# Nanobody substitutions against ubiquitin-related modifier 1

Target, ubiquitin-related modifier 1 from Verticillium: MEETSLTVEFSGGLEMLFEDQRKHAVSIPSRSEDGQPATIAHLIDHLCKNVMKDSRKELFVLDDHIRPGILVLINDADWELEGEEAYELKAGDNILFVSTLHGG

Starting nanobody binder, numbered sequentially: QVQLVESGGGLVQPGGSLRLSCAASGFTFSLANMNWYRQVPGQGLEWVTSINAFGLTEYADSVKGRFTVSRDNPKSTVSLQMNSLKPEDTGVYYCMAITFDRTIEKHWGQGTQVTVSS

A model of the two together, with the target as the first chain:
């Protein structure tokens, strides 16, 4: 099966859920079970099932979506500009998840 | 109904210490970002420190090394240990929560007075 290789990064404390490592090399099937291109939504599911080593899933997702208070950057651009969960993953993508810290 | 109640303020001499506490209710405390702000006489509202759900902290330059923020999730409290207090630390200290239960909301406490004077 063809896979898409990308880099996933975690910051703002999220790395605690993923073995305290900031950067992860991730390979994911290029297509979902129904033959559609793999998206950020599929990546989030993959991270929760296969990469996360901490039981506190609620610190990352709410109802299978990234919880409020986490920023998602796709190649340094806010995912809102790229289609959010529907963004189709490309080989070499850098996906950064940041738990925010609001100072003022 | 979200509530934030600060306590522990008072009068202290320069160089002294105080520990502020903020008791929280009405939201999922373990997911919230907790903050301390202060209103210093003659100045606007000033951010002091923050602590996020993972315990990551940040401090204003004016308080680094003197103040320590902490949270106790089982007790739904955030605390501010203030050491080496200076007269310029005098003000009303507010607890503020950024909550993420459904939408992103900010909630403020009523404040507690800290006075640093001889």
């Amino acid at each position: 099966m063809e896979e898409t290789s990308l880099t996933v990064e975690f910051s703002g404390g999220l790395e605690m859920l993923f073995e305290d490592q900031r950067k992860h090399a991730v390979s994911i099937p290029s297509r979902s079970e129904d033959g559609q291109p793999a998206t950020i939504a599929h990546l989030i599911d993959h991270l929760c099932k296969n990469v996360m080593k901490d039981s506190r899933k609620e610190l990352f997702v709410l109802d299978d979506h990234i919880r409020p208070g986490i920023l998602v950057l796709i190649n340094d651009a806010d995912w809102e500009l790229e289609g959010e969960e529907a963004y189709e993953l490309k080989a070499g993508d850098n996906i950064l998840f940041v738990s925010t810290l609001h100072g003022g | 109904q979200v509530q934030l109640v600060e306590s522990g303020g008072g009068l202290v001499q320069p160089g002294g210490s105080l520990r502020l506490s903020c008791a929280a209710s009405g939201f999922t405390f373990s997911l919230a970002n907790m903050n301390w702000y202060r209103q210093v006489p003659g100045q606007g509202l000033e951010w002091v420190t923050s602590i996020n759900a993972f315990g990551l902290t940040e401090y204003a330059d004016s308080v680094k090394g003197r103040f320590t923020v902490s949270r106790d999730n089982p007790k739904s409290t955030v605390s501010l240990q203030m050491n080496s207090l200076k007269p310029e630390d005098t003000g009303v200290y507010y607890c503020m929560a950024i909550t993420f239960d459904r939408t992103i909301e900010k909630h403020w406490g009523q404040g507690t007075q800290v006075t640093v004077s001889s």

All structures, gains, losses and ties below were computed, not measured.

## CDR2 and the target's C-terminal tail

The first mutant carried E58D in the binder's CDR2, where glutamate had packed against target L101. With this substitution, predicted binding went up, and the mutant became the template, the best design so far. Aspartate only grazed target L101 and H102, so its shorter reach may simply have fitted better beside the tail.

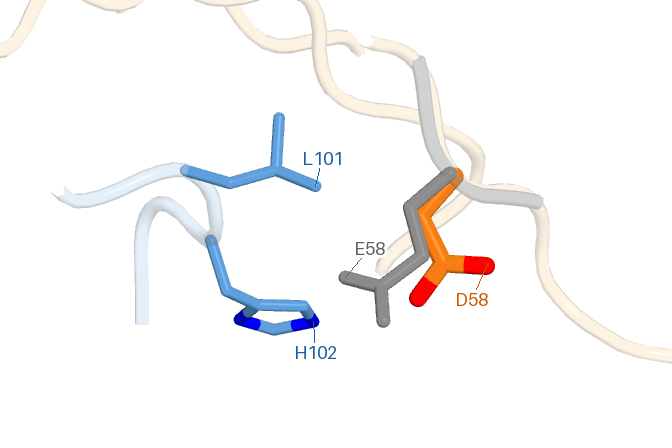
E58D beside target L101 and H102, with the old side chain gray, the new one orange and target residues blue. Dashes in these pictures mark polar contacts in a single prediction; the text follows the consensus of the predictions, so the two can differ.

Next, D58E reversed that substitution alongside K106E in CDR3, whose lysine had hydrogen-bonded to the target's G103 backbone. The pair tended to worsen predicted binding. E58 packed on target L101 and hydrogen-bonded to H102, while E106 made no steady contact. The reversal alone might explain the loss.

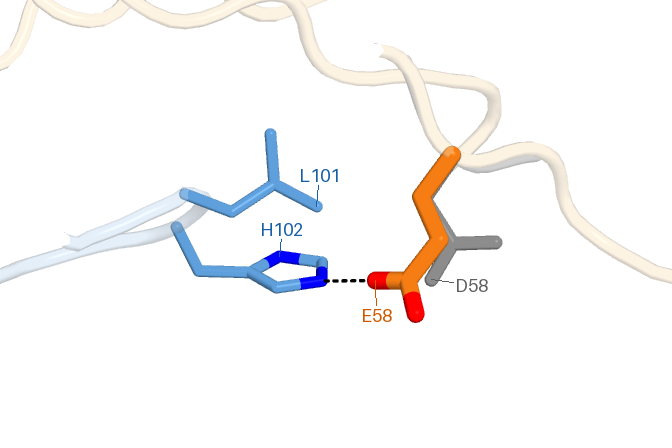
D58E with target L101 and H102.

## The patch around target L59

L31Y replaced a CDR1 leucine that rested on target E58 and L59. The mutant's modelled grip loosened sharply. Tyrosine touched the same residues, so the contacts gave no explanation, though its rigid ring may have been too bulky.

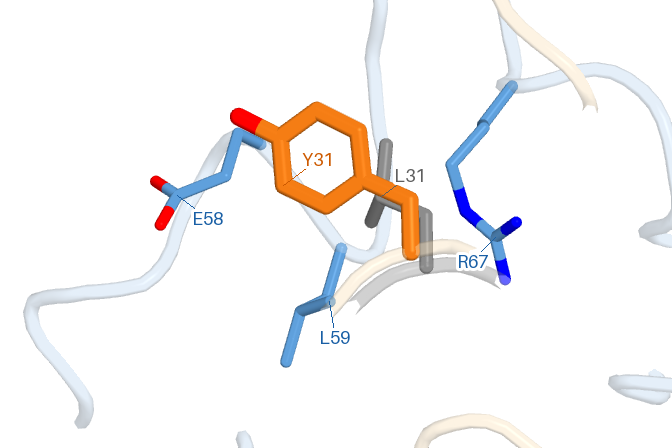
L31Y with target E58, L59 and R67.

F54L altered the CDR2 phenylalanine nestled among target G13, L14, M16, L17, L59 and S99. It seemed not to matter for predicted binding, and the template stayed. Leucine lost target L17 and S99, and binder L31 lost L59, but the remaining nonpolar packing apparently sufficed.

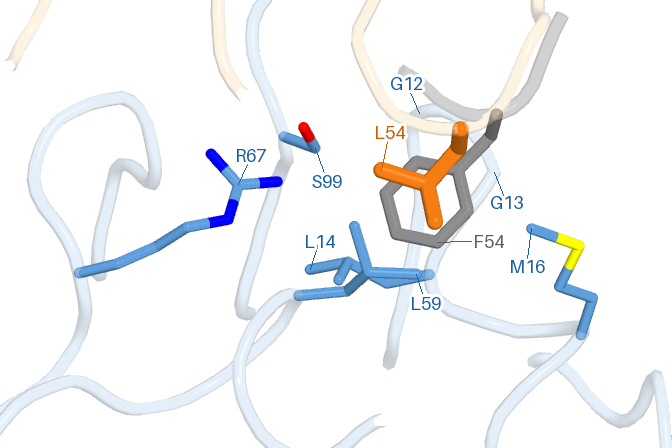
F54L among target G13, L14, M16, L59 and S99.

## The CDR3 edge and CDR2 flank

D101Y changed a CDR3 aspartate that only brushed target L62. Its predicted affinity came out behind the template's. Tyrosine skimmed target L62 and P68, gaining little packing for its size.

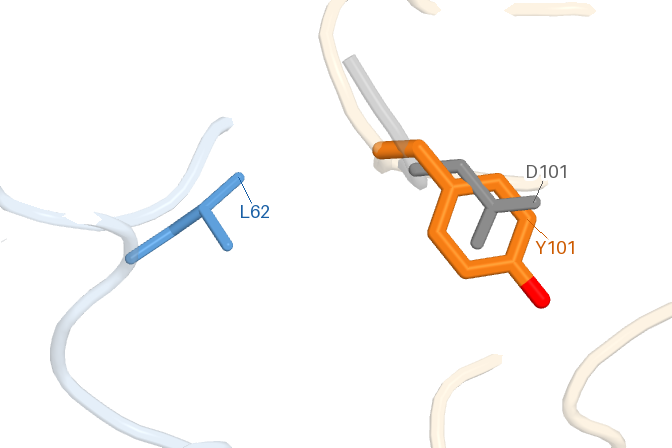
D101Y near target L62.

D101S put a small residue at the same lightly contacting position. With it, computed binding went down. Serine also skimmed target L62 and P68. Since large and small replacements both lost, aspartate's charge or its influence on loop shape may have mattered.

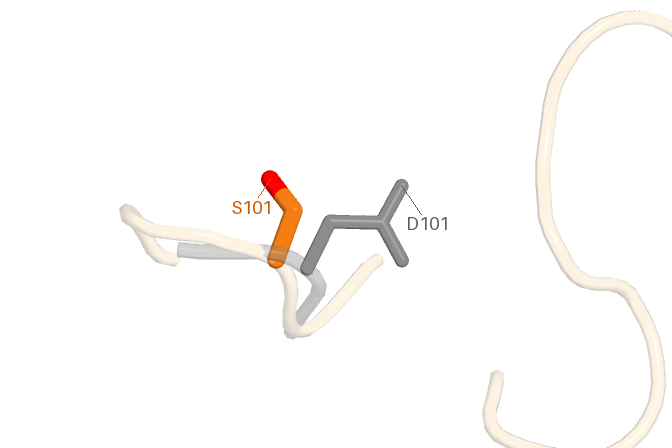
D101S, with no target residue close enough to draw.

D58R replaced the binder aspartate grazing target L101 and H102. It worsened predicted binding greatly. Arginine packed on L101 and binder R102 gained a salt bridge to target D63, but framework W47 lost its packing on target H102. A long, positive side chain probably disturbed the tail's seating.

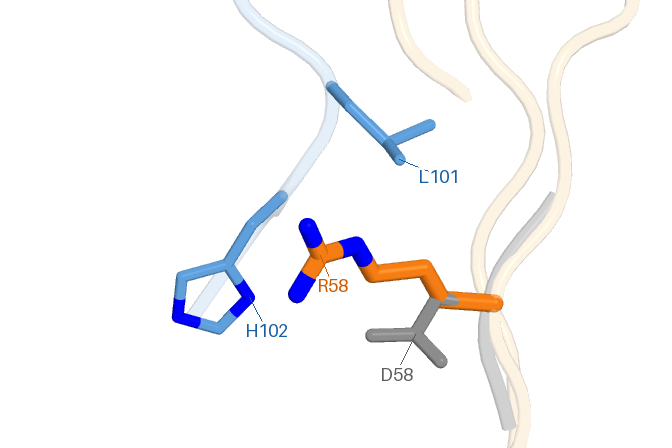
D58R with target L101 and H102.

L56F enlarged a CDR2 leucine lying against target G12. The predicted grip loosened. Phenylalanine covered both G12 and G13, but this glycine loop presumably offered no pocket for a ring.

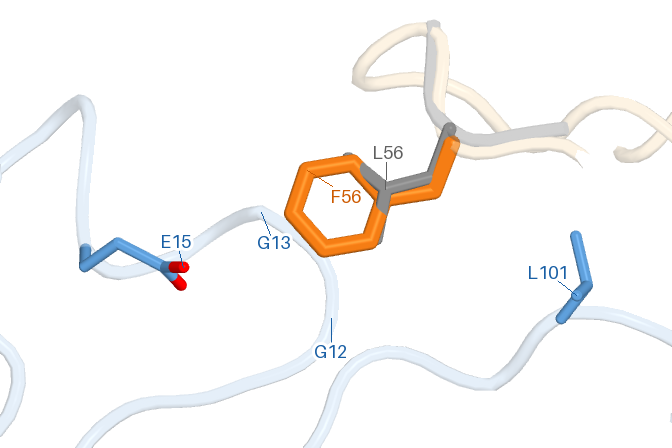
L56F near target G12, G13, E15 and L101.

## The CDR2 tip and CDR3 beside the tail

A53L in CDR2 came with I98T in CDR3; alanine had just reached target L59, and isoleucine had packed on target G103. Together they seemed to help predicted binding, and both entered the template. L53 packed on target R67, while T98 kept the G103 packing and hydrogen-bonded to its backbone. Binder L31 lost target L59. Either new contact could have contributed.

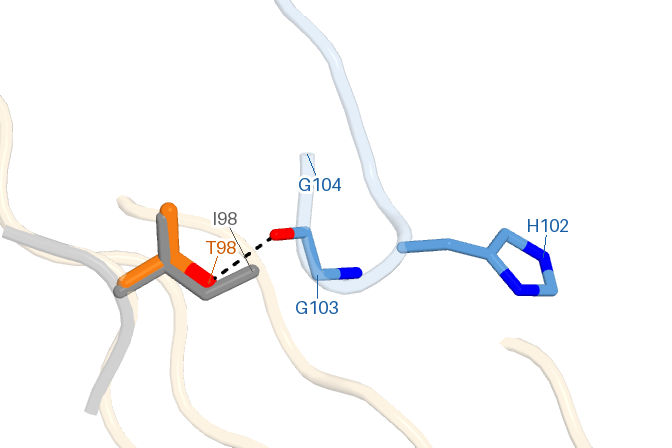
I98T beside target H102, G103 and G104.

F54Y added a hydroxyl to the binder ring seated among target G13, L14, M16, L17, L59 and S99. Predicted affinity fell far behind the template's. Tyrosine hydrogen-bonded to target R67 and the L59 backbone but lost L17, and binder L56 traded target G13 for L101. The new bonds probably did not repay burying a polar group in a site that accepted phenylalanine or leucine.

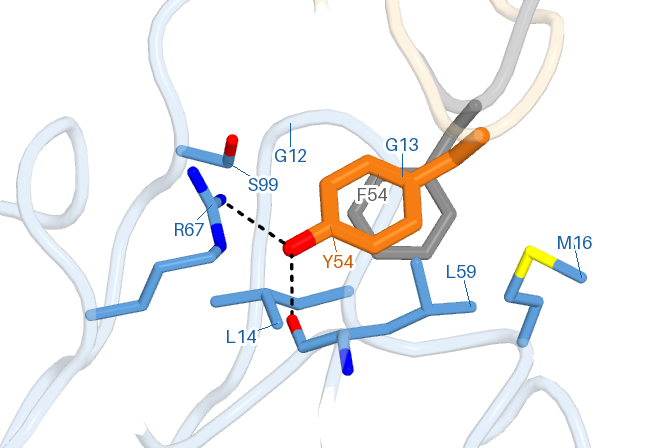
F54Y among target G13, L14, M16, L59, R67 and S99.

T98D replaced the binder threonine that packed on and hydrogen-bonded to target G103. With this substitution, predicted binding stayed flat, and threonine was retained. Aspartate made no steady contact, suggesting that the G103 bond was dispensable.

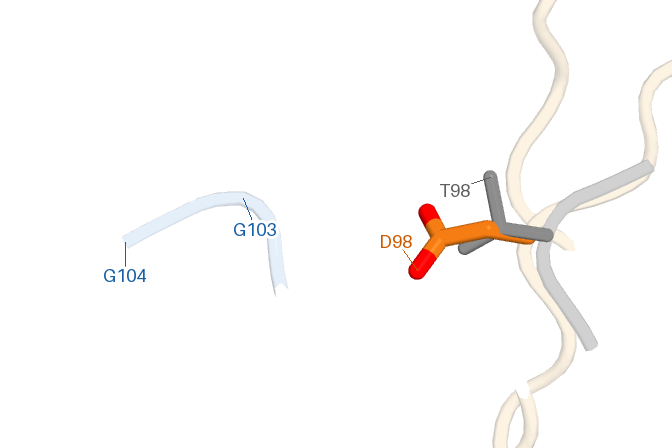
T98D near target G103 and G104.

L53F exchanged the binder leucine resting on target R67 for a ring. It worsened computed binding severely. Phenylalanine packed on target L59 instead, perhaps too large to occupy leucine's place along the arginine.

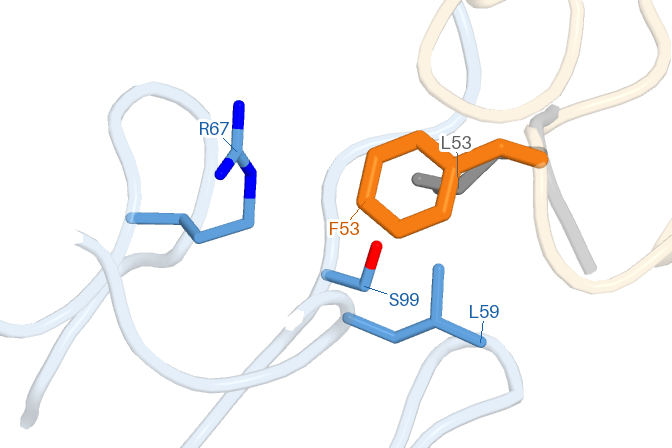
L53F with target L59, R67 and S99.

D58E and T98I restored two starting residues. In this template, binder D58 packed on target L101 and hydrogen-bonded to H102, while T98 held target G103. The modelled grip loosened. E58 kept aspartate's contacts, I98 packed on H102 and G103 without a hydrogen bond, and binder S50 lost L101. This fitted a preference for aspartate at 58, without separating the substitutions.

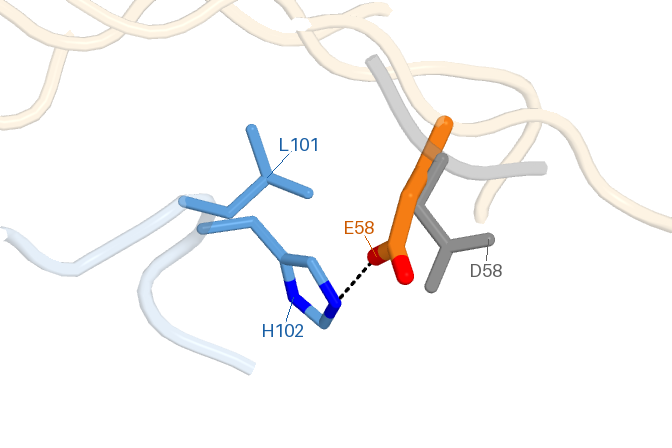
D58E against target L101 and H102.

## CDR1 and the neighbouring loops

N33D in CDR1 was paired with L53A. The asparagine had hydrogen-bonded to target T100 and to the T100 and H102 backbone; the leucine had rested on target R67. The combination seemed to hurt predicted binding badly. D33 barely reached T100, A53 only brushed target L59, and binder N52 lost its T100 backbone bond. Binder L31 and F100 gained packing on target L59 and R67, respectively, apparently too little to compensate.

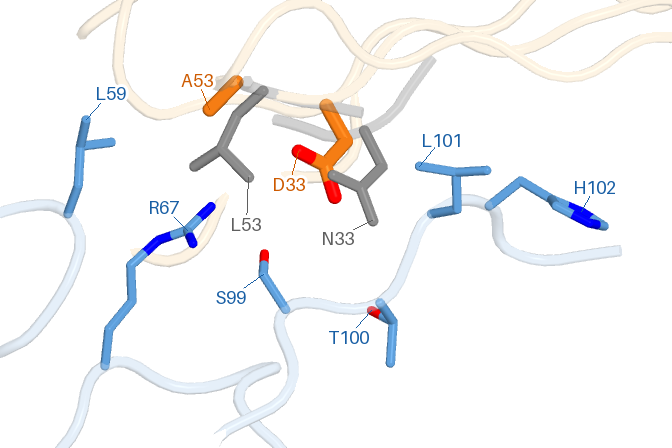
N33D and L53A near target L59, R67, T100 and H102.

N33D was then combined with F100P, replacing that same hydrogen-bonding asparagine and a CDR3 ring lying on target P68 and G69. Predicted affinity came out far behind. D33 packed on target G103, and P100 on target L62, R67 and P68. Binder S50 lost target L101, and N52 again lost its T100 bond. Aspartate lacks asparagine's side-chain hydrogen-bond donor, a plausible shared cause, although N33D was never tested alone.

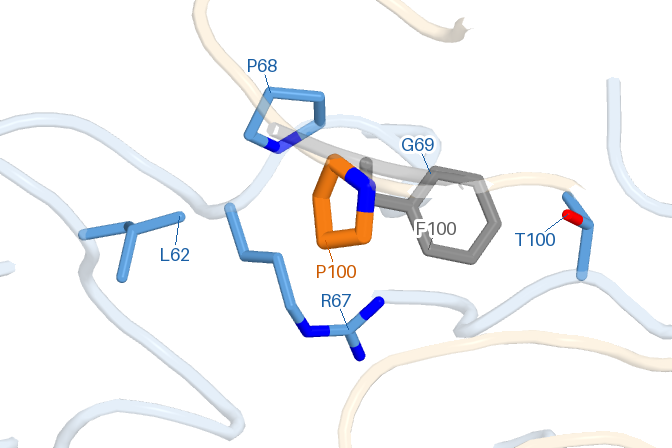
F100P with target L62, R67, P68 and G69.

A32S changed a CDR1 alanine with no steady target contact. With it, predicted binding went up, and the mutant became the template. Serine made no steady contact either, so any benefit was presumably indirect, perhaps through loop shape.

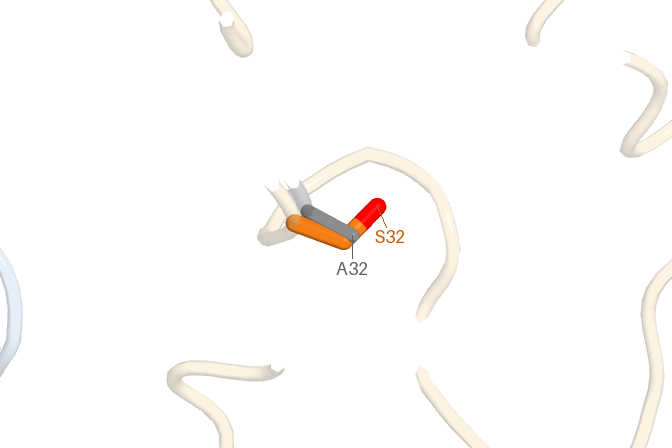
A32S, with no target residue close enough to draw.

L53A alone trimmed the binder leucine packed on target R67. It tended to worsen predicted binding. Alanine only brushed target L59, while binder L31 regained that residue. This supported a contribution from leucine, probably through packing on arginine's aliphatic stem.

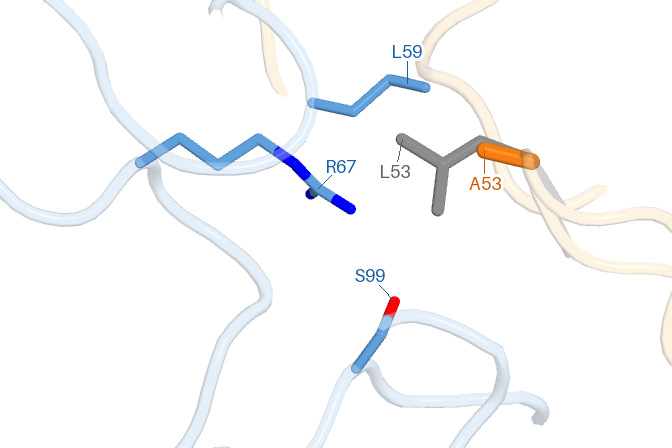
L53A near target L59, R67 and S99.

R102Y replaced a CDR3 arginine that glanced off target P68. The modelled grip neither tightened nor loosened, and arginine stayed. Tyrosine touched P68 just as lightly, consistent with a peripheral position.

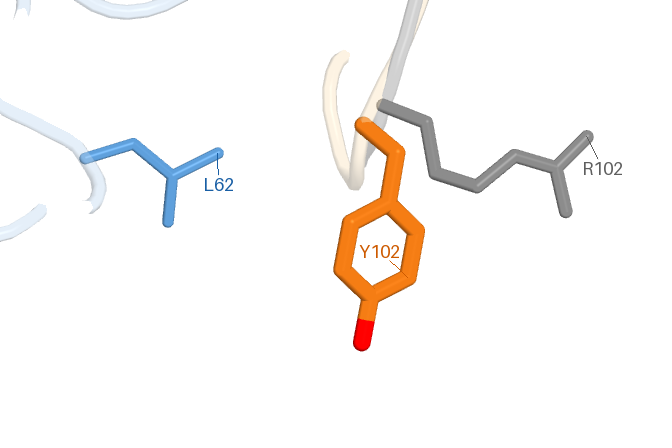
R102Y near target L62.

## The interface as a whole

The best design carried A32S, A53L, E58D and I98T. Its predicted binding was far better than the starting nanobody's, with a confidently modelled interface.

Final sequence: QVQLVESGGGLVQPGGSLRLSCAASGFTFSLSNMNWYRQVPGQGLEWVTSINLFGLTDYADSVKGRFTVSRDNPKSTVSLQMNSLKPEDTGVYYCMATTFDRTIEKHWGQGTQVTVSS

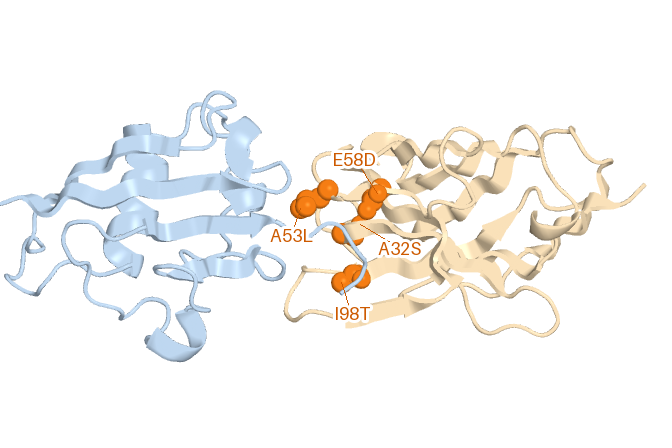
The final complex, with the target pale blue, the binder pale orange and side chains differing from the start as orange spheres.

The predictions favored polar partners along the target's T100–G103 tail. Binder N33 and N52 hydrogen-bonded to its backbone, and a short aspartate suited position 58 beside target L101 and H102. Threonine and aspartate served equally at binder position 98.

Elsewhere, the models favored nonpolar side chains of the right size: phenylalanine or leucine at binder 54 in the patch around target L14, M16 and L59, and leucine at binder 53, 31 and 56 against target R67, E58 and the G12–G13 loop, respectively. Binder F100 covered target P68 and G69, though its contribution was never isolated. Binder S32 and D101 were preferred despite little or no contact.

The predictions argued against tyrosine at binder 31 or 54, phenylalanine at 53 or 56, alanine at 53, longer charged residues at 58, tyrosine or serine at 101 and, less certainly, aspartate at 33.